Client: The site on this target, a DUF559 domain-containing protein from ecological metagenomes, mixes greasy side chains with charges of both signs, spread over a helix and a stretch of strand and loop. How does a binder cover the greasy parts without leaving charges unpaired? I have a 64-residue helical minibinder to start from.

Target: MKVVNLDGNPSNWKIRGSIVTLDNRTRSKYHILARQLLKERYPTITIVEEVPISVFHNNTLFLDFYIQIHQIAIEVHGEQHFKYTPHFHGNRMGFLSSQRNDTHKQLWCETNNIQLIILPYNKNEDEWRIKLE

Starting binder: MSPRAERLARHADFLVENHSSDQTERLLERLIDVYEAEGGVSDAELREMRRVAREILAEARRRE

The predicted pose of the binder on its target:
């Protein structure tokens, strides 16, 4: 797929990532719920997870999930995406860097005609189903 | 043209081909904000980037 990164460099994006399965070992409860709802909504379509994107020449970020046939990316946003969480961020600069990365992902997706769906931790399962419709 | 303005122009050309002119305008504004926030962008460079974006948008709108 042809994409452009945020510094204006075009590339042929090779969609890489692990194919989603229902083996939920070593995943957060939010990630597990997202897997379940995605397989429920798209039972026959391949879903990849932990998909690398080059947002700048020297900066690679990861999409939580991607569905190539629909050009839909899905991001699960835990508490650390909304407020400073010392255990996760370490310090305030780490939190600001996390917020910047979220902004870069959103802009990269929209620029490249990829729909980005955010599944926030503070919403319930039914609200996530509505976002995925 | 400065290297950042050249990159912005390539980005704008991609956006015009893949988005409406109104969407392109919003995306370019966000992109310029990203470049400004990263630092090392002079006021002259920022003005140049905004001028280049306006010129590409005006041409795209004439073709619509």
């Amino acid at each position: 797929m042809k994409v452009v990164n945020l510094d204006g460099n075009p590339s042929n994006w090779k969609i890489r990532g692990s194919i989603v399965t229902l083996d939920n070992r070593t995943r957060s409860k939010y990630h597990i719920l997202a897997r379940q709802l995605l397989k429920e909504r798209y039972p026959t379509i391949t879903i990849v997870e932990e998909v690398p994107i080059s947002v700048f020449h020297n900066n690679t970020l990861f999409l939580d999930f991607y569905i190539q046939i629909h050009q839909i990316a899905i991001e699960v946003h835990g508490e650390q995406h909304f407020k400073y969480t010392p255990h996760f961020h370490g310090n305030r600069m780490g939190f600001l860097s996390s917020q910047r990365n979220d902004t870069h992902k959103q802009l990269w997706c929209e620029t490249n005609n990829i729909q980005l769906i955010i599944l926030p931790y503070n919403k319930n399962e039914d609200e996530w189903r509505i976002k995925l419709e | 043209m400065s290297p950042r303005a050249e990159r912005l122009a390539r980005h704008a050309d991609f956006l015009v081909e893949n988005h409406s002119s109104d969407q392109t305008e919003r995306l370019l504004e966000r992109l310029i904000d990203v470049y400004e926030a990263e630092g090392g962008v002079s006021d002259a460079e920022l003005r140049e980037m905004r001028r280049v974006a306006r010129e590409i948008l005006a041409e795209a709108r004439r073709r619509e």

Consultant: Its first helix lies against target residues 4 to 9 and Thr111, while its second runs along target His104, Leu107 and Glu110. Every structure and binding outcome here is computed, not measured. All swaps are in the binder, and each mutant is built on, and compared with, the best design so far.

Client: What does leucine 27 to methionine do?

Consultant: Predicted affinity decreases. Binder Leu27 rests against target Glu110, and the longer methionine also reaches Thr111, to which binder His11 gains a hydrogen bond. These added contacts don't explain the decline.

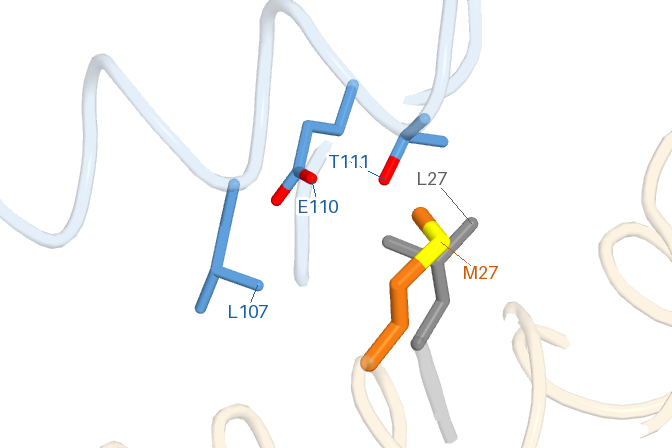
Leucine 27 to methionine near target Leu107, Glu110 and Thr111, with the old side chain gray, the new one orange and target residues blue. The close-ups each come from a single predicted structure, whose polar contacts are dashed; the text follows the consensus of the predictions, so the two can differ.

Client: And arginine 7 to phenylalanine?

Consultant: It is predicted to be very damaging. Binder Arg7 lies against target Asp7, whereas the mutant has no reliable placement. An aromatic ring may suit that acidic loop poorly.

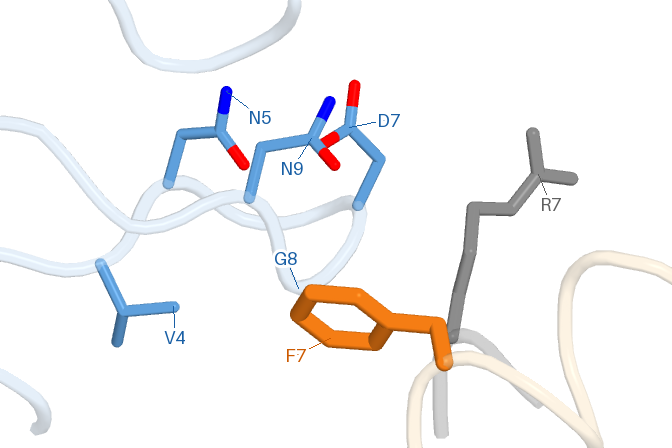
Arginine 7 to phenylalanine, overlaid on the earlier pose near target Asp7, Gly8 and Asn9.

Client: What about leucine 27 to valine with glutamate 38 to lysine?

Consultant: The modelled interaction gets weaker, and the binding mode becomes uncertain. Valine has less reach toward target Glu110, and lysine reverses a charge at the fringe of target His104. Either could be responsible.

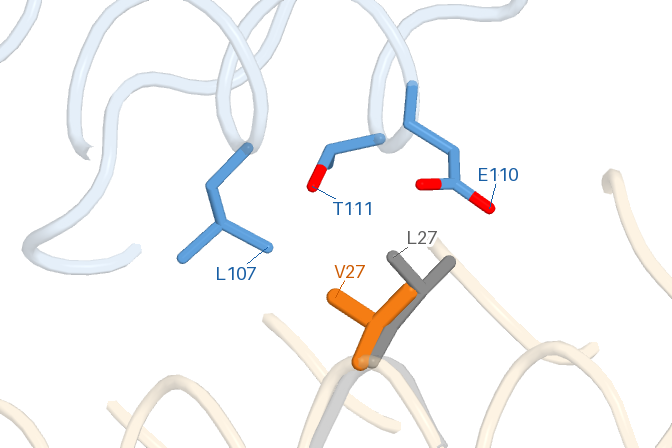
Leucine 27 to valine, overlaid on the earlier pose near target Leu107, Glu110 and Thr111.

Client: Leucine 31 to isoleucine?

Consultant: That is predicted to be neutral. Leucine touches target Leu6 and Leu107, while isoleucine keeps only Leu107. New hydrogen bonds from binder Arg7 and Tyr35 to the backbone of target Asp7 may compensate. Leu31 stays.

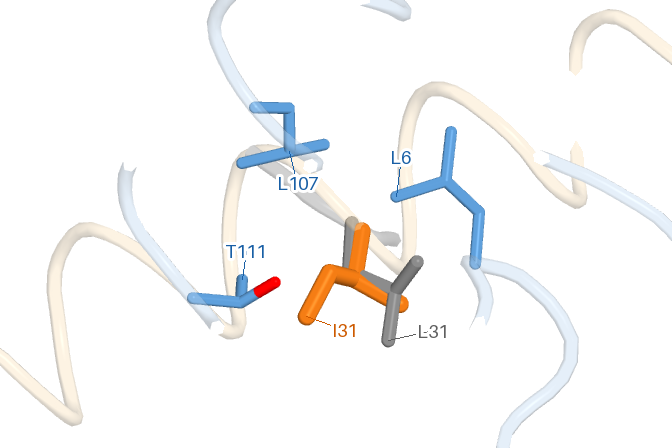
Leucine 31 to isoleucine among target Leu6, Leu107 and Thr111.

Client: How does glutamate 38 to tyrosine fare?

Consultant: The calculation disfavors it. The glutamate only grazes target His104, and with tyrosine the complex cannot be placed with confidence. The ring may be too bulky here.

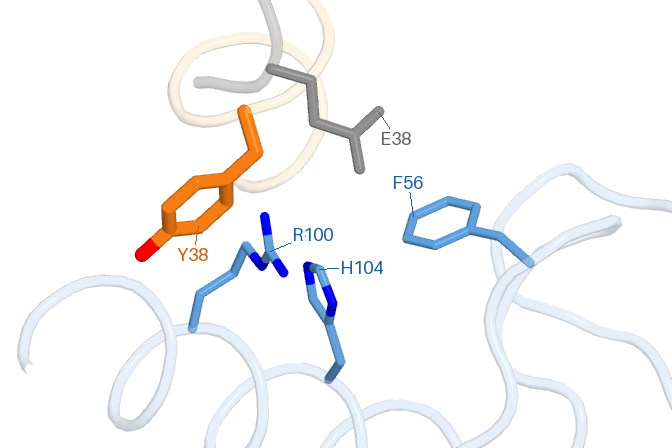
Glutamate 38 to tyrosine near target Phe56, Arg100 and His104.

Client: And tyrosine 35 to glutamate?

Consultant: Predicted affinity increases, and Glu35 is carried forward. Tyrosine hydrogen-bonds to the backbone of target Leu6, while glutamate merely brushes Leu6, Asp7 and Phe56. The gain may be indirect: binder Arg7 now hydrogen-bonds to the backbone of target Asp7, and binder His19 to target Asn113, although some contacts with target Thr111 are lost.

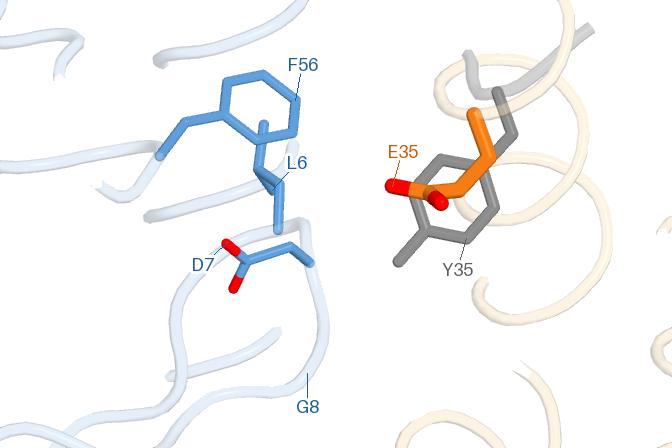
Tyrosine 35 to glutamate beside target Leu6, Asp7, Gly8 and Phe56.

Client: With Glu35 in place, what does arginine 7 to alanine do?

Consultant: Predicted affinity decreases sharply. Alanine cannot make arginine's hydrogen bond to the backbone of target Asp7 and hardly reaches the loop. Binder His19 also loses its bond to target Asn113. Both losses may matter in this design.

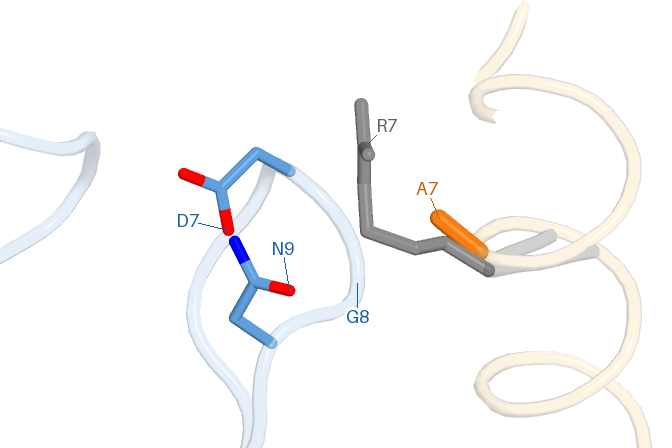
Arginine 7 to alanine beside target Asp7, Gly8 and Asn9.

Client: And arginine 7 to phenylalanine on this background?

Consultant: It is again strongly disfavored by the calculation, with no dependable pose. The ring offers neither a hydrogen-bond donor nor a positive charge to target Asp7.

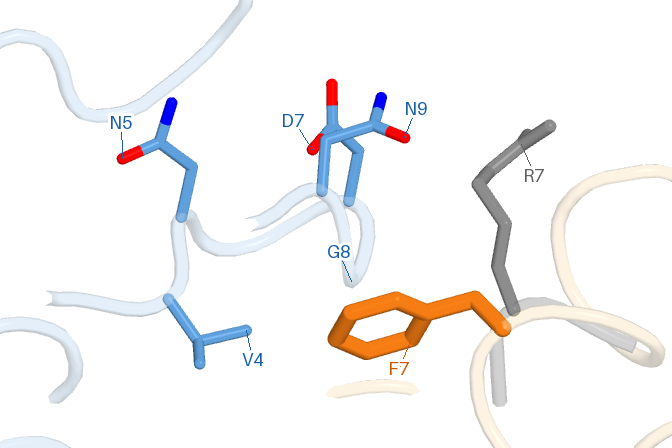
Arginine 7 to phenylalanine, superimposed on the earlier pose by target Asp7, Gly8 and Asn9.

Client: Suppose we combine asparagine 18 to phenylalanine with glutamate 35 to aspartate?

Consultant: The modelled interaction gets much weaker, and the pose is uncertain. Binder Asn18 only skims target Asn113, as Glu35 does Leu6, Asp7 and Phe56. The added ring and the shortened acid cannot be judged separately.

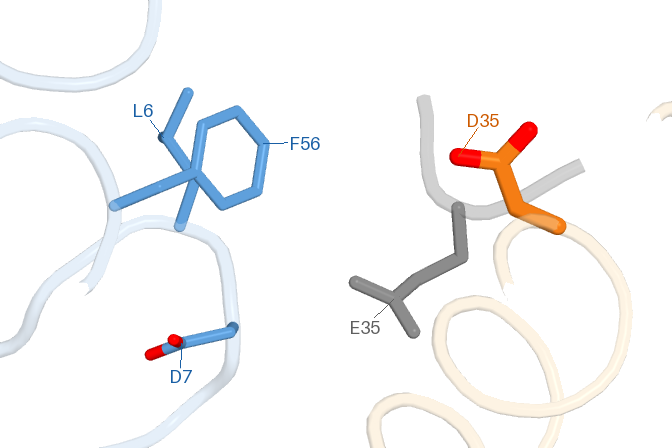
Glutamate 35 to aspartate, overlaid on the earlier pose near target Leu6, Asp7 and Phe56.

Client: Valine 34 to alanine?

Consultant: It is predicted to be highly deleterious. Valine nestles against target Phe56 and His104, and without it no convincing arrangement emerges. In this setting, that packing probably steadies the second helix.

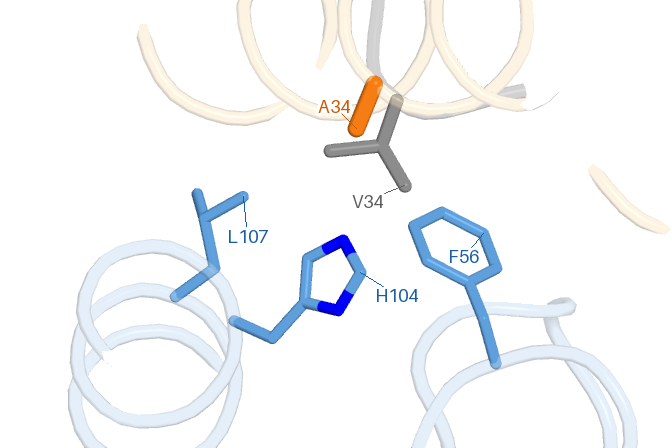
Valine 34 to alanine near target Phe56, His104 and Leu107.

Client: What about valine 34 to alanine together with glutamate 38 to alanine?

Consultant: The pair is predicted to be advantageous, and both swaps are kept. In the Glu35 design, binder Glu38 touches target Phe56, forms a salt bridge with Arg100 and hydrogen-bonds to His104. Now Ala38 rests on Arg100, Ala34 moves to target Thr103, and binder Glu35 takes over the bonds to Arg100 and His104. Since Ala34 alone fares badly, Ala38 rescues it, perhaps by letting the helix settle differently.

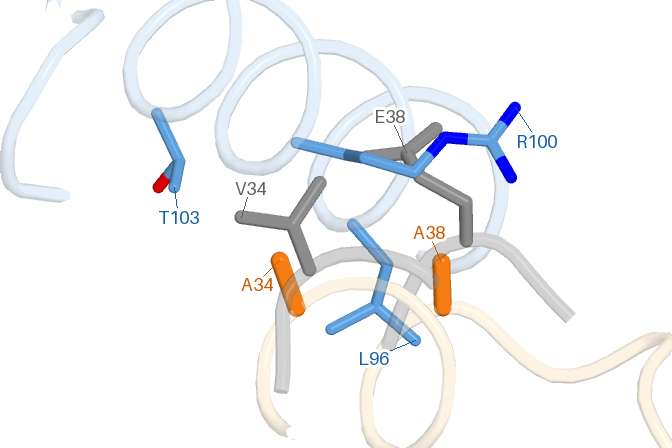
Glutamate 38 to alanine and valine 34 to alanine, with the old binder overlaid on the new pose near target Leu96, Arg100 and Thr103.

Client: How about histidine 19 to leucine with leucine 27 to tryptophan?

Consultant: Predicted affinity decreases steeply, leaving no trustworthy pose. Leucine cannot replace the hydrogen bond from binder His19 to the backbone of target Glu110, and tryptophan may crowd target Leu107 and Glu110. Neither swap can be singled out.

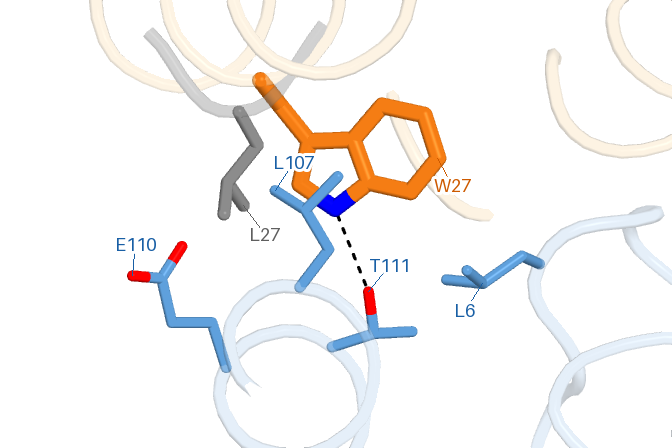
Leucine 27 to tryptophan near target Leu6, Leu107, Glu110 and Thr111.

Client: Glutamate 35 to glutamine?

Consultant: The modelled interaction gets weaker. Glutamate pairs with target Arg100 and His104, but the pose shifts and glutamine instead meets Asp7 and the backbone of Leu6. The two side chains are similar in size, so the lost charge is the likely cause.

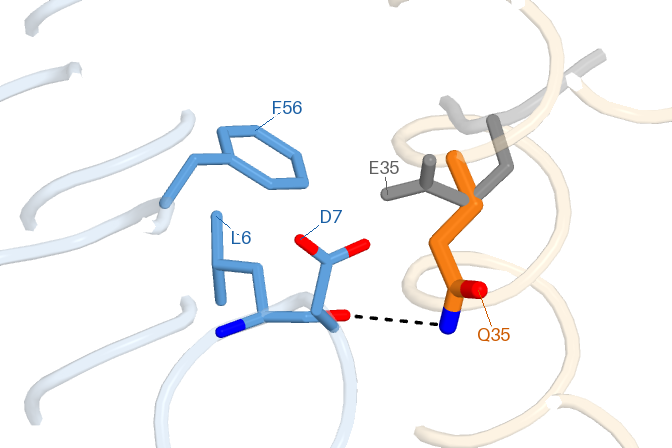
Glutamate 35 to glutamine, with the old binder overlaid on the new pose near target Leu6, Asp7 and Phe56.

Client: And alanine 37 to glycine?

Consultant: The calculation strongly disfavors it and finds no reliable pose. Binder Ala37 scarcely touches target Leu96, so contacts explain little. Glycine's flexibility may destabilize the helix.

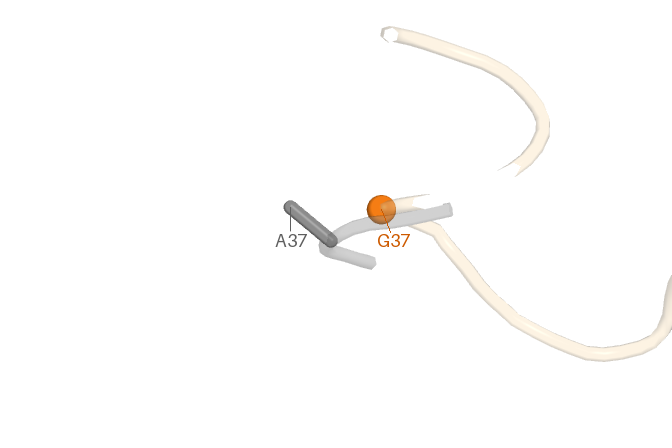
Alanine 37 to glycine, with no target residue close enough to be drawn.

Client: What happens with glutamate 35 to alanine?

Consultant: It is predicted to be severely damaging, and the binder's position becomes unclear. A methyl group can make neither the salt bridge to target Arg100 nor the hydrogen bond to His104, which suggests that these anchor the present pose.

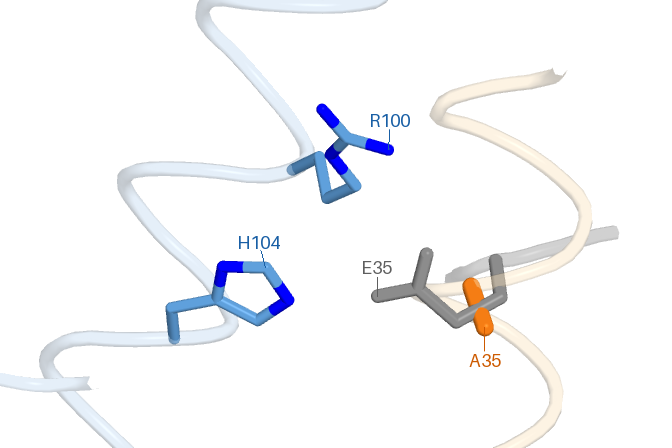
Glutamate 35 to alanine, overlaid on the earlier pose by target Arg100 and His104.

Client: And leucine 27 to methionine in the current design?

Consultant: Predicted affinity increases greatly, so Met27 joins the best design so far. Methionine keeps leucine's contacts with target Leu107 and Glu110 and adds Thr111, while binder Ala34 gains target Arg100. The same swap reaches Thr111 in the starting design yet is disfavored there, so its benefit probably depends on how the helix sits after the swaps at 34, 35 and 38.

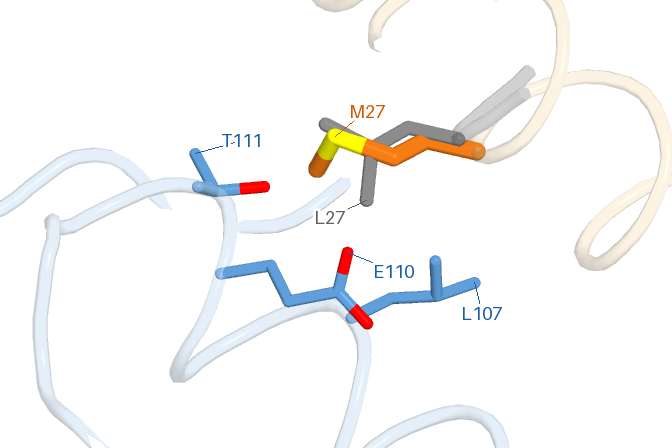
Leucine 27 to methionine against target Leu107, Glu110 and Thr111.

Client: Glutamine 23 to arginine?

Consultant: Predicted affinity is essentially unchanged, and Gln23 stays. Arginine turns a glancing contact with target Glu110 into a salt bridge. Binder Arg30 already pairs with that glutamate, so another partner may add little.

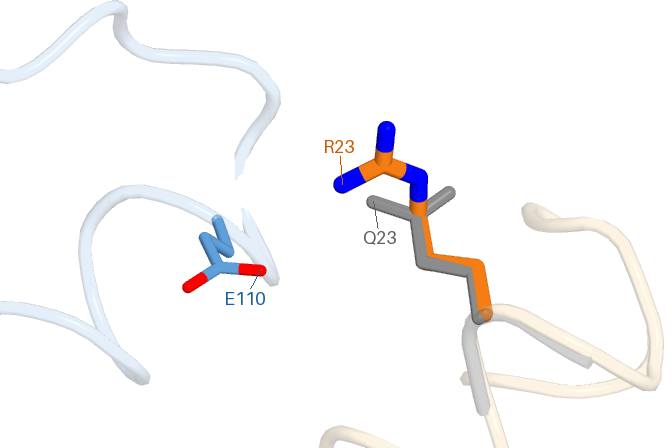
Glutamine 23 to arginine beside target Glu110.

Client: What about arginine 7 to glycine with arginine 30 to leucine?

Consultant: The pair is predicted to be tolerated, with no gain, and is not kept. Gly7 makes only faint contact with the target loop. Leu30 still covers target Leu107 but loses the hydrogen bond to Gln106 and the salt bridge to Glu110. Binder Arg26 picks up Glu110 and binder Arg10 settles against target Gly8, which may compensate. So Arg7 is not needed in every setting.

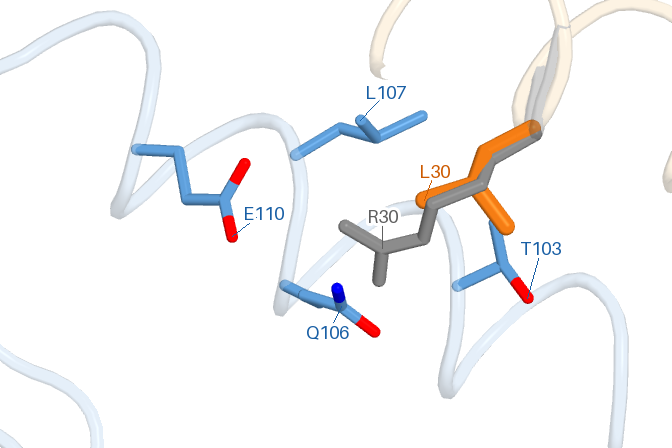
Arginine 30 to leucine near target Thr103, Gln106, Leu107 and Glu110.

Client: And alanine 34 to glycine?

Consultant: This is predicted to be deleterious. Alanine's methyl sits against target Arg100 and Thr103, whereas glycine only grazes Arg100. Lost packing and a floppier helix could both contribute.

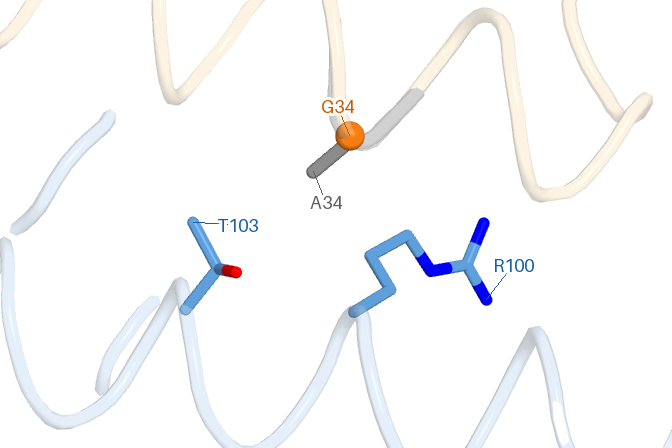
Alanine 34 to glycine beside target Arg100 and Thr103.

Client: Which design comes out best overall?

Consultant: The one carrying Met27, Ala34, Glu35 and Ala38. Its predicted affinity is far above that of the start, and its interface is modelled with confidence.

Final binder: MSPRAERLARHADFLVENHSSDQTERMLERLIDAEEAAGGVSDAELREMRRVAREILAEARRRE

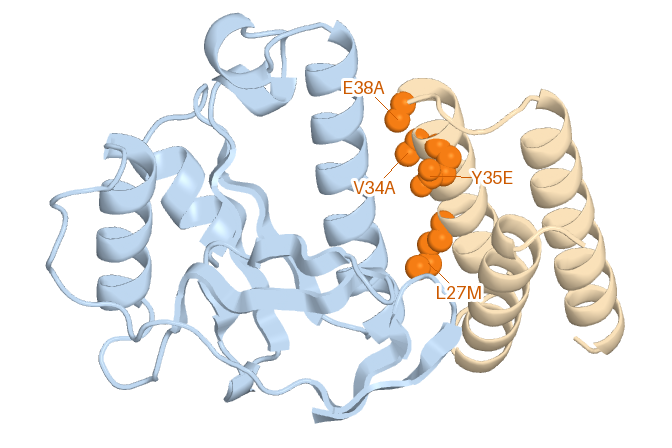
The whole final complex, with the target pale blue, the binder pale orange and the side chains that differ from the start as orange spheres.

Client: What does this target want from a binder?

Consultant: The predictions favor a glutamate at binder position 35 to meet target Arg100 and His104, with alanines at 34 and 38 fitting close against the target helix. In that setting they favor a flexible methionine at 27, spanning target Leu107, Glu110 and Thr111. An aliphatic side chain at 31 covers Leu107, and a nearby arginine pairs with Glu110, though an extra one brings no predicted gain.

Binder His11, Phe14, Leu15 and His19 gather around target Thr111 in the model, but none is tested alone. At the target's Asp7 loop, arginine is the safest predicted choice for binder position 7.

The calculations argue against phenylalanine or alanine at 7, tyrosine at 38, glycine at 34 or 37, and removing the charge at 35 once it pairs with Arg100. They also favor judging swaps in context, since Ala34 and Met27 are each predicted to be harmful in one background yet belong to the best design.